# Mutating a minibinder against a Halorubraceae pyrophosphorylase/acetyltransferase

Target sequence: MVGPDAKVGHAVEVKNSVLMEGATIGHLSYVGDSVLGRDVNFGAGTVVANLRHDDGTVQLRVKGESTDTGRRKFGVVGGDGAKTGIDTTLNASVKLDSDARTGPGETVTRDIHTEY

Starting binder sequence: ERLSAADINEIFKKAADLSNEEKLKIIEDIEERLAKQYKISEDDLNLLHRIMIAGMFGPPKLRRTAEEALNILIKKFEKLQ

A model of the two together, with the target as the first chain:
Amino acid sequence: MVGPDAKVGHAVEVKNSVLMEGATIGHLSYVGDSVLGRDVNFGAGTVVANLRHDDGTVQLRVKGESTDTGRRKFGVVGGDGAKTGIDTTLNASVKLDSDARTGPGETVTRDIHTEY
Amino acid sequence: ERLSAADINEIFKKAADLSNEEKLKIIEDIEERLAKQYKISEDDLNLLHRIMIAGMFGPPKLRRTAEEALNILIKKFEKLQ
Repeated sequence: MVGPDAKVGHAVEVKNSVLMEGATIGHLSYVGDSVLGRDVNFGAGTVVANLRHDDGTVQLRVKGESTDTGRRKFGVVGGDGAKTGIDTTLNASVKLDSDARTGPGETVTRDIHTEY
Repeated sequence: ERLSAADINEIFKKAADLSNEEKLKIIEDIEERLAKQYKISEDDLNLLHRIMIAGMFGPPKLRRTAEEALNILIKKFEKLQ
């Protein structure tokens, strides 16, 4: 589901995801089982991991506790205005808070919070 | 009797202080209610669950994104019956 003014770059695969108004996914990216809020900008080559290597259900870390999502396919949520640098890798279950930023080449294994 | 995205978001707010296990049970109950109302594909269930987790466990600023995503998905279900 791709919202108004959302832009999907060249050689991008988007699977089973919601892209909201103004969201942009840079070239050569993969996004699966994910939700991208308004005006999210994924830099070129951003890759969402939405499966575990061992085919197990995706685990969620909440305040230091591991919680089972119960789903094998489980991508990321990018809050409104979140932006990734080029070649960012996002692990399954990661939540990018609104306006979160990653640097180029970053491997994100935990949620990124902005401000409380 | 139909759950809206706004109804679900209010449930997330009221459940904020519950344990992780209690929060997951509420998510399962909501998803079961929706699955009785609509024919939901396995792919849409995965996406719905991703959204529910974000709304229930995410910071308050993420709730707006989750609510809009729920609304989009529920409208899809309504059009598909």

The target was the bifunctional UDP-N-acetylglucosamine pyrophosphorylase / glucosamine-1-phosphate N-acetyltransferase from Halorubraceae, possibly just one domain of it. All structures and binding effects described here were computed, and none was measured.

The 81-residue helical binder sat mostly on loops. Its helix 3 ran past target N16–V18, R71 and F74–V77, while helix 4 faced target M1, M20, R38, D80 and K95–S98. Helix 2 reached a strand region around target V62 and T67. Each variant was built on, and compared with, the best design so far, the incumbent. Mutations always refer to the binder.

## L47T, F57R, K76S

These mutations rendered the binder far less sticky in the prediction, and no reliable pose emerged. L47 had rested on target N16, S17 and V18, F57 on target V62, and K76 on target M1. Each replacement was shorter or more polar, so the loss of nonpolar cover was a plausible cause.

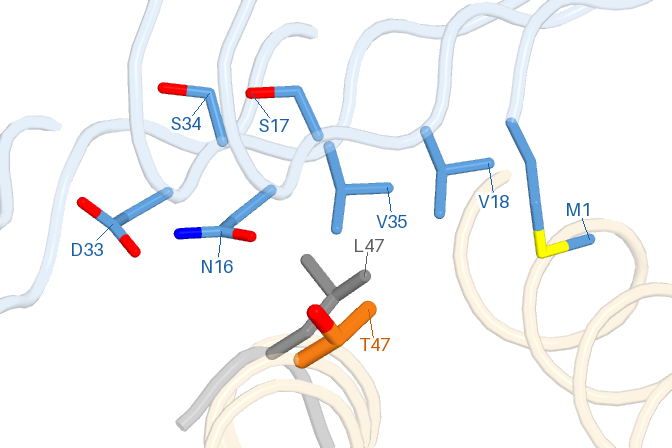
L47T near target N16, S17 and V18, with the old side chain gray, the new one orange and target residues blue. These views use one predicted model apiece and draw its polar contacts as dashes; the text goes by what most predictions agree on, which may be fewer bonds.

## R50K, R64Y, T65N

Introducing this trio brought a steep decline in predicted binding. R50 had lain along target F74–V77, hydrogen-bonding to the backbone of G75 and S93. Lysine kept the charge but lost those bonds, settling on target D33 and F74 instead. Y64 gave up the salt bridge to target D80, while N65 bonded to target R38 and D80. Charge alone seemed a poor substitute for arginine's reach and flat, hydrogen-bonding head.

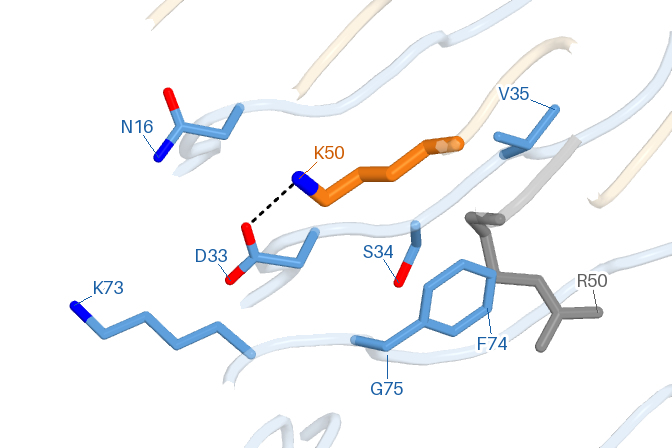
R50K with target D33, F74 and G75.

## L24Y, L62I, R64D

The computed consequence for complex formation was essentially nil. Y24 extended its contact from target T67 to T69. I62 stayed on target V77, trading K95 for D97. Reversing the charge at binder position 64 removed both the salt bridge to target D80 and an unfavorable approach to target R38, effects that may have cancelled. The starting design remained the incumbent.

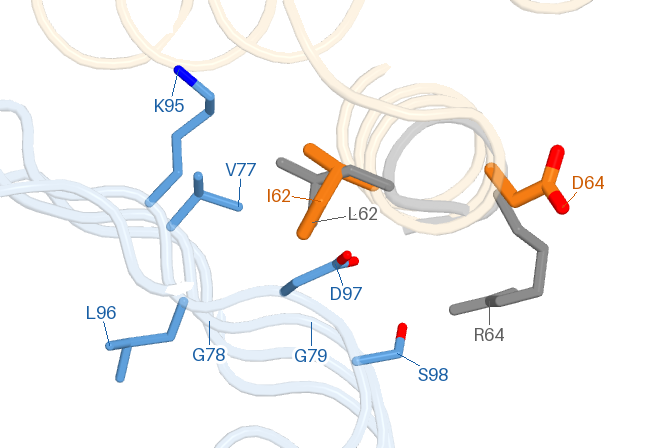
L62I and R64D with target V77, G79, K95 and D97.

## K61R, L62Y, L73F

The predicted verdict was strongly detrimental. Locally, things looked attractive: R61 paired with target D97 and E115, Y62 added hydrogen bonds to the backbone of target L96 and D97, and F73 stayed on target M1. Farther away, binder N20, E42 and D43 lost contacts. The bulkier side chains may have disturbed the overall seating.

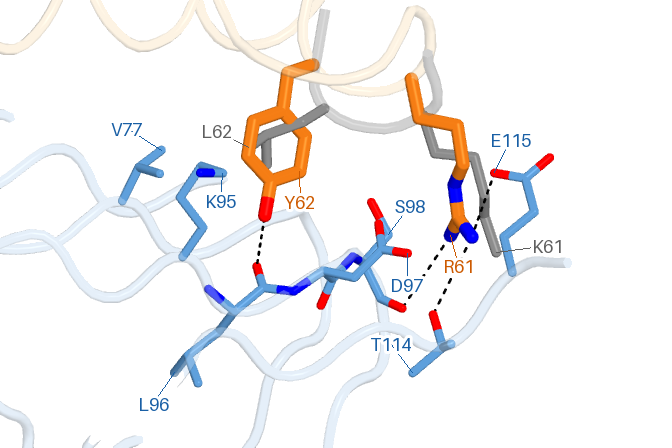
L62Y and K61R with target V77, L96, D97 and E115.

## N20E, I53V, T65V

This set left the modelled binder about as sticky as before and was not kept. E20 hydrogen-bonded to target T67 in place of asparagine's contacts with target V62 and E65. V53 still met target L60 and F74. V65 surrendered threonine's hydrogen bonds to target D80 and lay against target M20 and G37, suggesting that those bonds were dispensable.

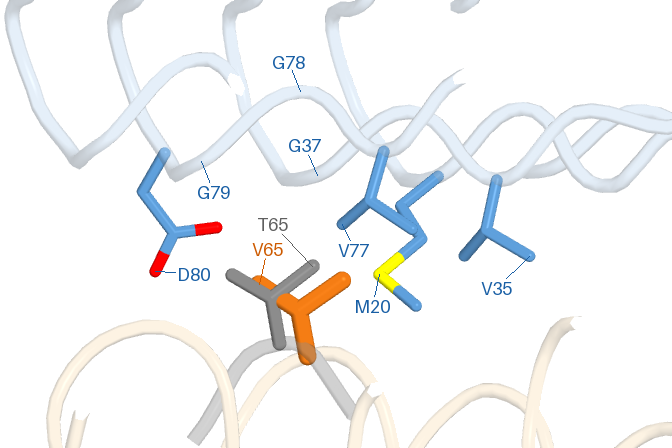
T65V with target M20, G37 and D80.

## N20V, L62K, R64Q

With these came a severe drop in predicted binding, and the complex could not be placed with confidence. Valine could not reproduce N20's hydrogen bond to target E65, nor glutamine R64's salt bridge to target D80. Since R64D had been tolerated, I suspected L62K more: it put a positive charge where leucine had touched target V77 and K95.

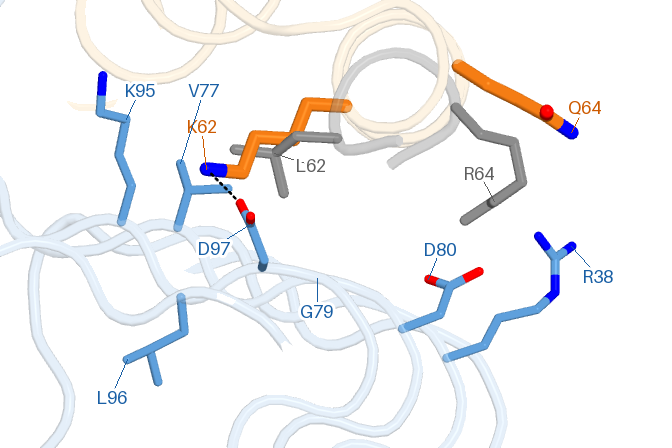
L62K and R64Q with target V77, D80 and K95.

## E42A, N46Y, R50L

The modelled effect on complex formation was a large loss, accompanied by a shift in pose. A42 dropped the salt bridge to target R71. Y46 replaced a hydrogen bond to that arginine with bonds to target D33 and the K73 backbone. L50 touched target D33, V35 and F74, but leucine had no way of making arginine's bonds to the target backbone.

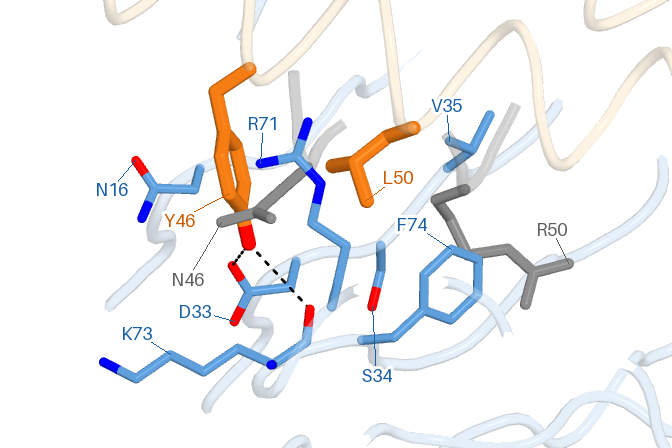
R50L and N46Y with target D33, V35, R71 and F74.

## I53M, P59Y, T65N

This variant was predicted to be highly detrimental. M53 added target T69 to its neighbors L60 and F74, and Y59 spread from target D97 to K95 and H113. N65 kept a hydrogen bond to target D80 but left target M20 and G79. Binder N20, E42 and D43 again lost contacts, so the extra bulk may have cost more elsewhere than it gained locally.

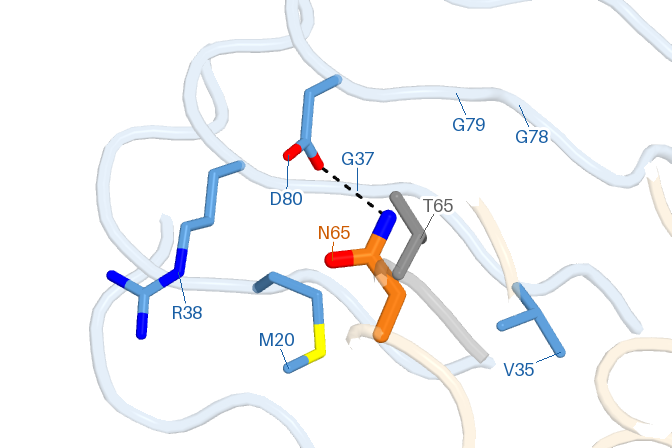
T65N with target M20, G79 and D80.

## N46Y, H49E, I53M

These changes made the binder much less sticky by computation. H49 had touched target T69 and R71 and hydrogen-bonded to the T69 backbone. Glutamate exchanged its hold on T69 for a salt bridge to target R71, while binder E42 lost its own bridge there. Y46 moved to target K73, and M53 again reached target T69. The new ion pair may merely have displaced an old one.

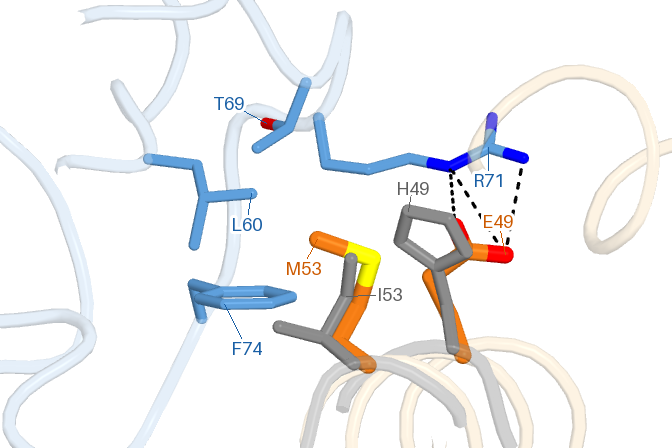
H49E and I53M with target L60, T69, R71 and F74.

## D44H, T65Y, A69F

Introducing these gave a sharp fall in expected binding and no dependable pose. D44 had only grazed target N16. T65 and A69, however, were small residues on helix 4, the first against target M20 and G79 and the second against target V35. Two aromatic rings probably needed more room than that surface offered.

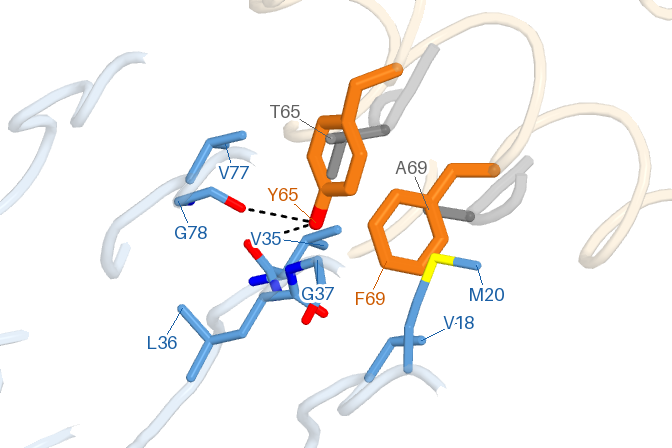
T65Y and A69F with target V18, M20, V35 and G37.

## F57K, P59K, E68A

The predicted result for the complex was a clear loss. K59 gained a salt bridge to target D97 and a hydrogen bond to the target T114 backbone. But K57 only brushed target V62, where phenylalanine had packed, and A68 kept target M20 while losing the salt bridge to R38. The new polar contacts apparently fell short of compensating.

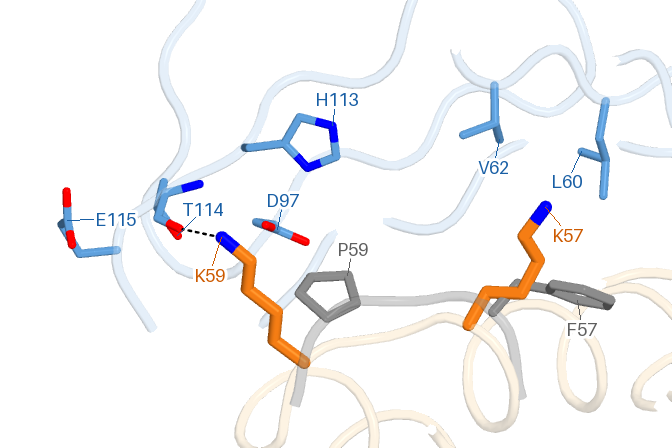
P59K and F57K with target L60, V62, D97 and T114.

## R50M, E68K, L73D

The computed verdict was heavily unfavorable. M50 followed part of arginine's path along target F74–V76, without its backbone hydrogen bonds. K68 found target D80 but placed a positive charge beside target R38, formerly glutamate's partner. D73 left target M1, which had offered leucine a nonpolar surface. Any of the three could have contributed.

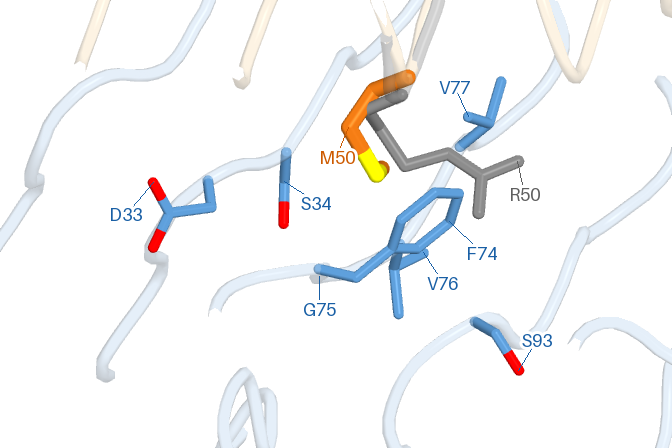
R50M with target D33, F74, G75 and V76.

## E42F, L47Q, L62K

The binder became far less sticky in the model, with no trustworthy placement. Phenylalanine could not replace E42's salt bridge to target R71. Meanwhile, two leucines, at target V18 and V77 respectively, became polar or charged. This echoed the earlier variants containing L47T and L62K, although neither position was changed alone.

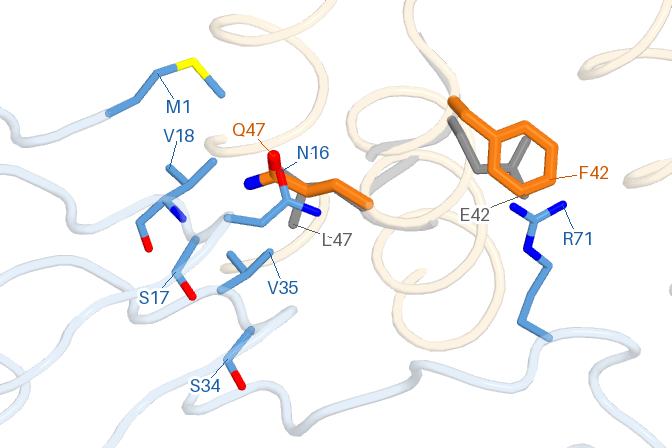
L47Q and E42F with target N16, V18 and R71, the variant superimposed on the earlier design's pose.

## I53V, K61R, T65V

Introducing this combination brought an improvement in predicted binding, and it became the incumbent. V53 retained target L60 and F74, and V65 again exchanged hydrogen bonds to target D80 for contact with M20 and G37. R61 added a salt bridge to target D97 while keeping target S98 and T114. Binder E31 also picked up target R71.

Both valines had appeared in the neutral variant with N20E. The difference therefore lay in adding K61R, retaining N20, or both.

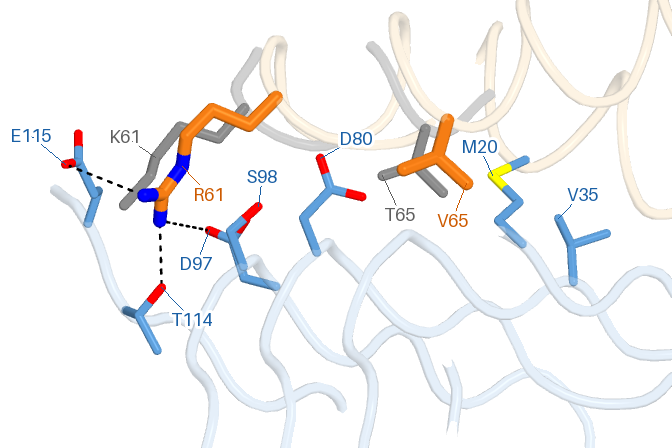
T65V and K61R with target M20, D80, D97 and T114.

## N20E, F57L, P59N

Against the new incumbent, complex formation suffered a large predicted loss. N20 had been bonding to target E65 and T67, and F57 had covered target L60 and V62. Neither replacement held a stable contact, although N59 bonded to target D97. N20E had been tolerated while F57 was present, so losing both grips on this strand region may have been the problem.

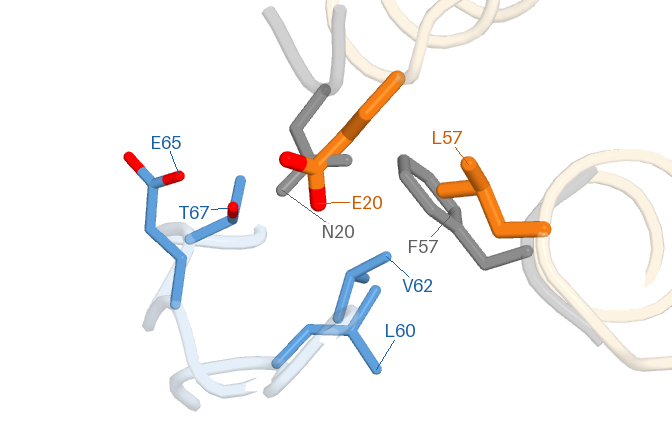
N20E and F57L with target L60, V62, E65 and T67.

## L45A, G58S, E68F

This set was predicted to be very detrimental. A45 largely withdrew from target R71, and binder E42 lost its salt bridge to that residue. S58, like glycine, only skimmed target K95. F68 lay against target M20 and R38 but could not pair with the arginine's charge. Both target arginines thus lost an acidic partner, which plausibly weakened the complex.

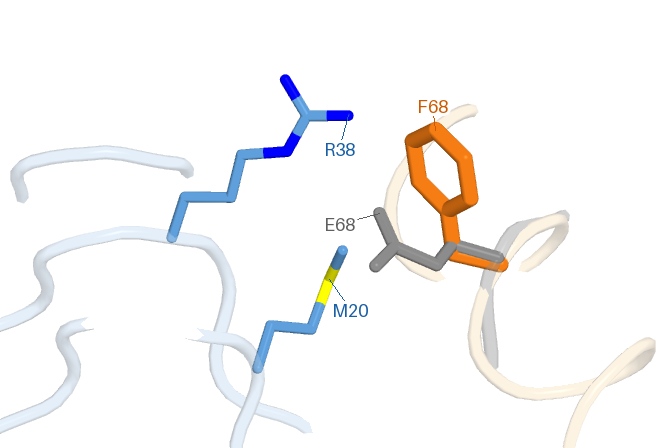
E68F with target M20 and R38.

## E31D, F57Y, R61A

These mutations rendered the binder stickier in the prediction, and all three passed into a new incumbent. D31 preserved the salt bridge to target R71. Y57 kept a ring on target L60 and V62 and also reached T67, a polar neighbor suited to tyrosine. A61 gave up nearly all of arginine's contacts, including the bridge to target D97, so those were not essential here. Tyrosine was the tempting explanation, but its effect was not isolated.

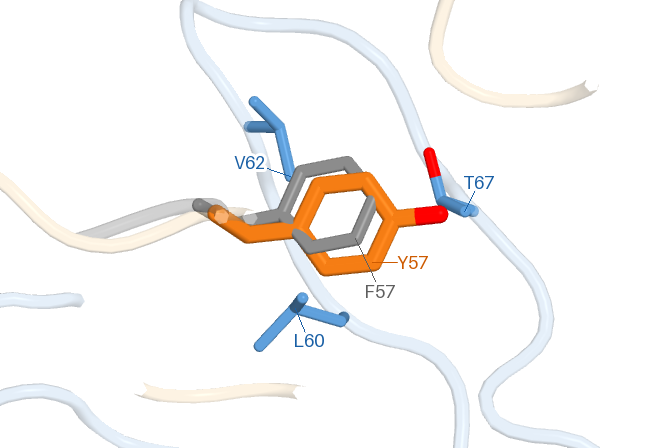
F57Y with target L60, V62 and T67.

## L47F, Y57L, E68D

What followed was a major decline in computed binding, without a credible pose. Although chemically conservative, the mutations all altered size. F47 needed more space at target N16–V18, L57 removed the ring from target L60, V62 and T67, and D68 shortened the reach toward target R38. Shape seemed to matter as well as chemical class.

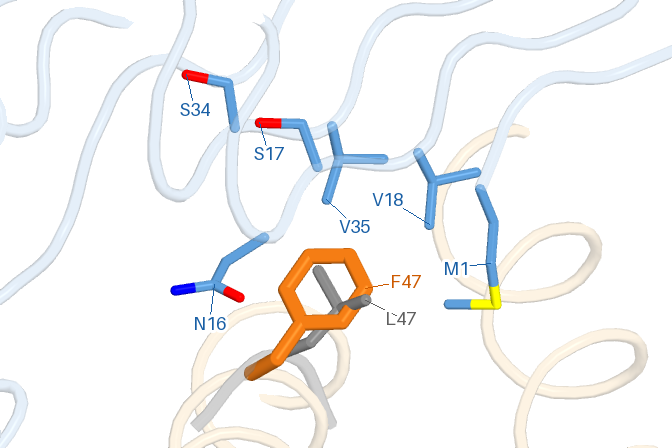
L47F with target N16, S17 and V18.

## D44V, R50E, A69G

The expected consequence for complex formation was a large loss. V44 remained marginal at target N16, and G69 lost alanine's contact with target V18. E50 retained much of arginine's footprint, even a hydrogen bond to the target G75 backbone, so the contacts explained this result only partly. A negative charge near target D33, or glycine loosening helix 4, could have contributed.

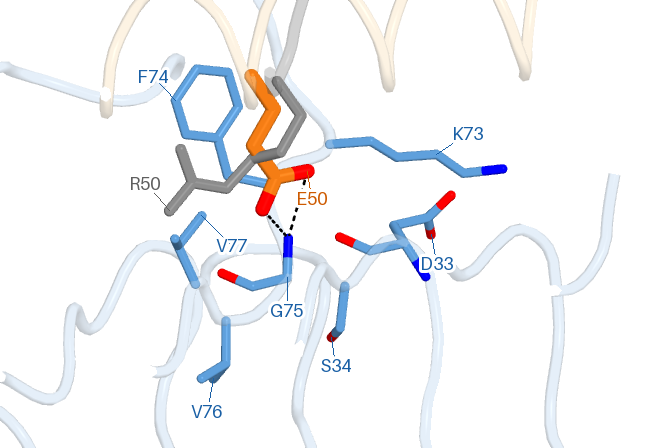
R50E with target D33, F74, G75 and V77.

## What this target wants from a binder

The best design carried E31D, I53V, F57Y, K61A and T65V, and its predicted binding was far better than that of the start, with a confidently modelled interface.

Final binder sequence: ERLSAADINEIFKKAADLSNEEKLKIIEDIDERLAKQYKISEDDLNLLHRIMVAGMYGPPALRRVAEEALNILIKKFEKLQ

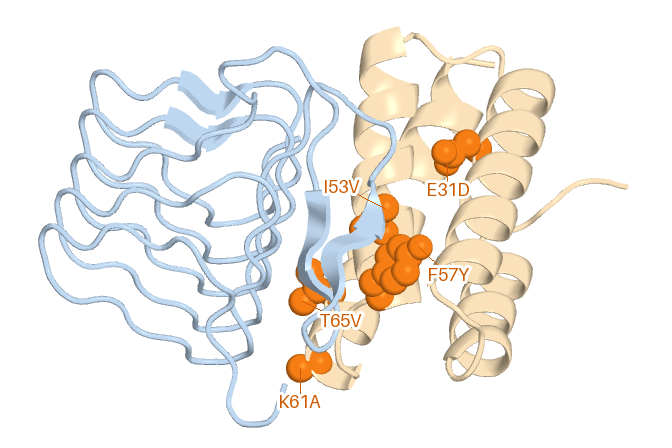
The final complex, with the target pale blue, the binder pale orange and side chains that differ from the start shown as orange spheres.

Because mutations came in threes, these preferences are inferences. On helix 3, the predictions favor keeping L47 against target N16–V18 and R50 along target F74–V77, where it bonds to the backbone. Every variant replacing either fared far worse. They also favor a compact branched residue at binder position 53, against target F74, and an aromatic ring at 57, over target L60 and V62.

On helix 4, they favor leucine or isoleucine at 62 against target V77, small residues at 65 and 69 against target M20 and V18, and glutamate at 68 opposite target R38. Around these, the favored design keeps binder N20 bonded to target E65 and T67, and binder D31, E42, L45 and H49 gathered at target R71. Binder positions 61 and 64 appear more permissive.

The predictions argue against positive charge at binder positions 57 and 62, methionine at 53, and large rings at 46, 47, 62, 65 or 69. They favor preserving the fit across the whole site over adding a local salt bridge or hydrogen bond at the expense of contacts elsewhere.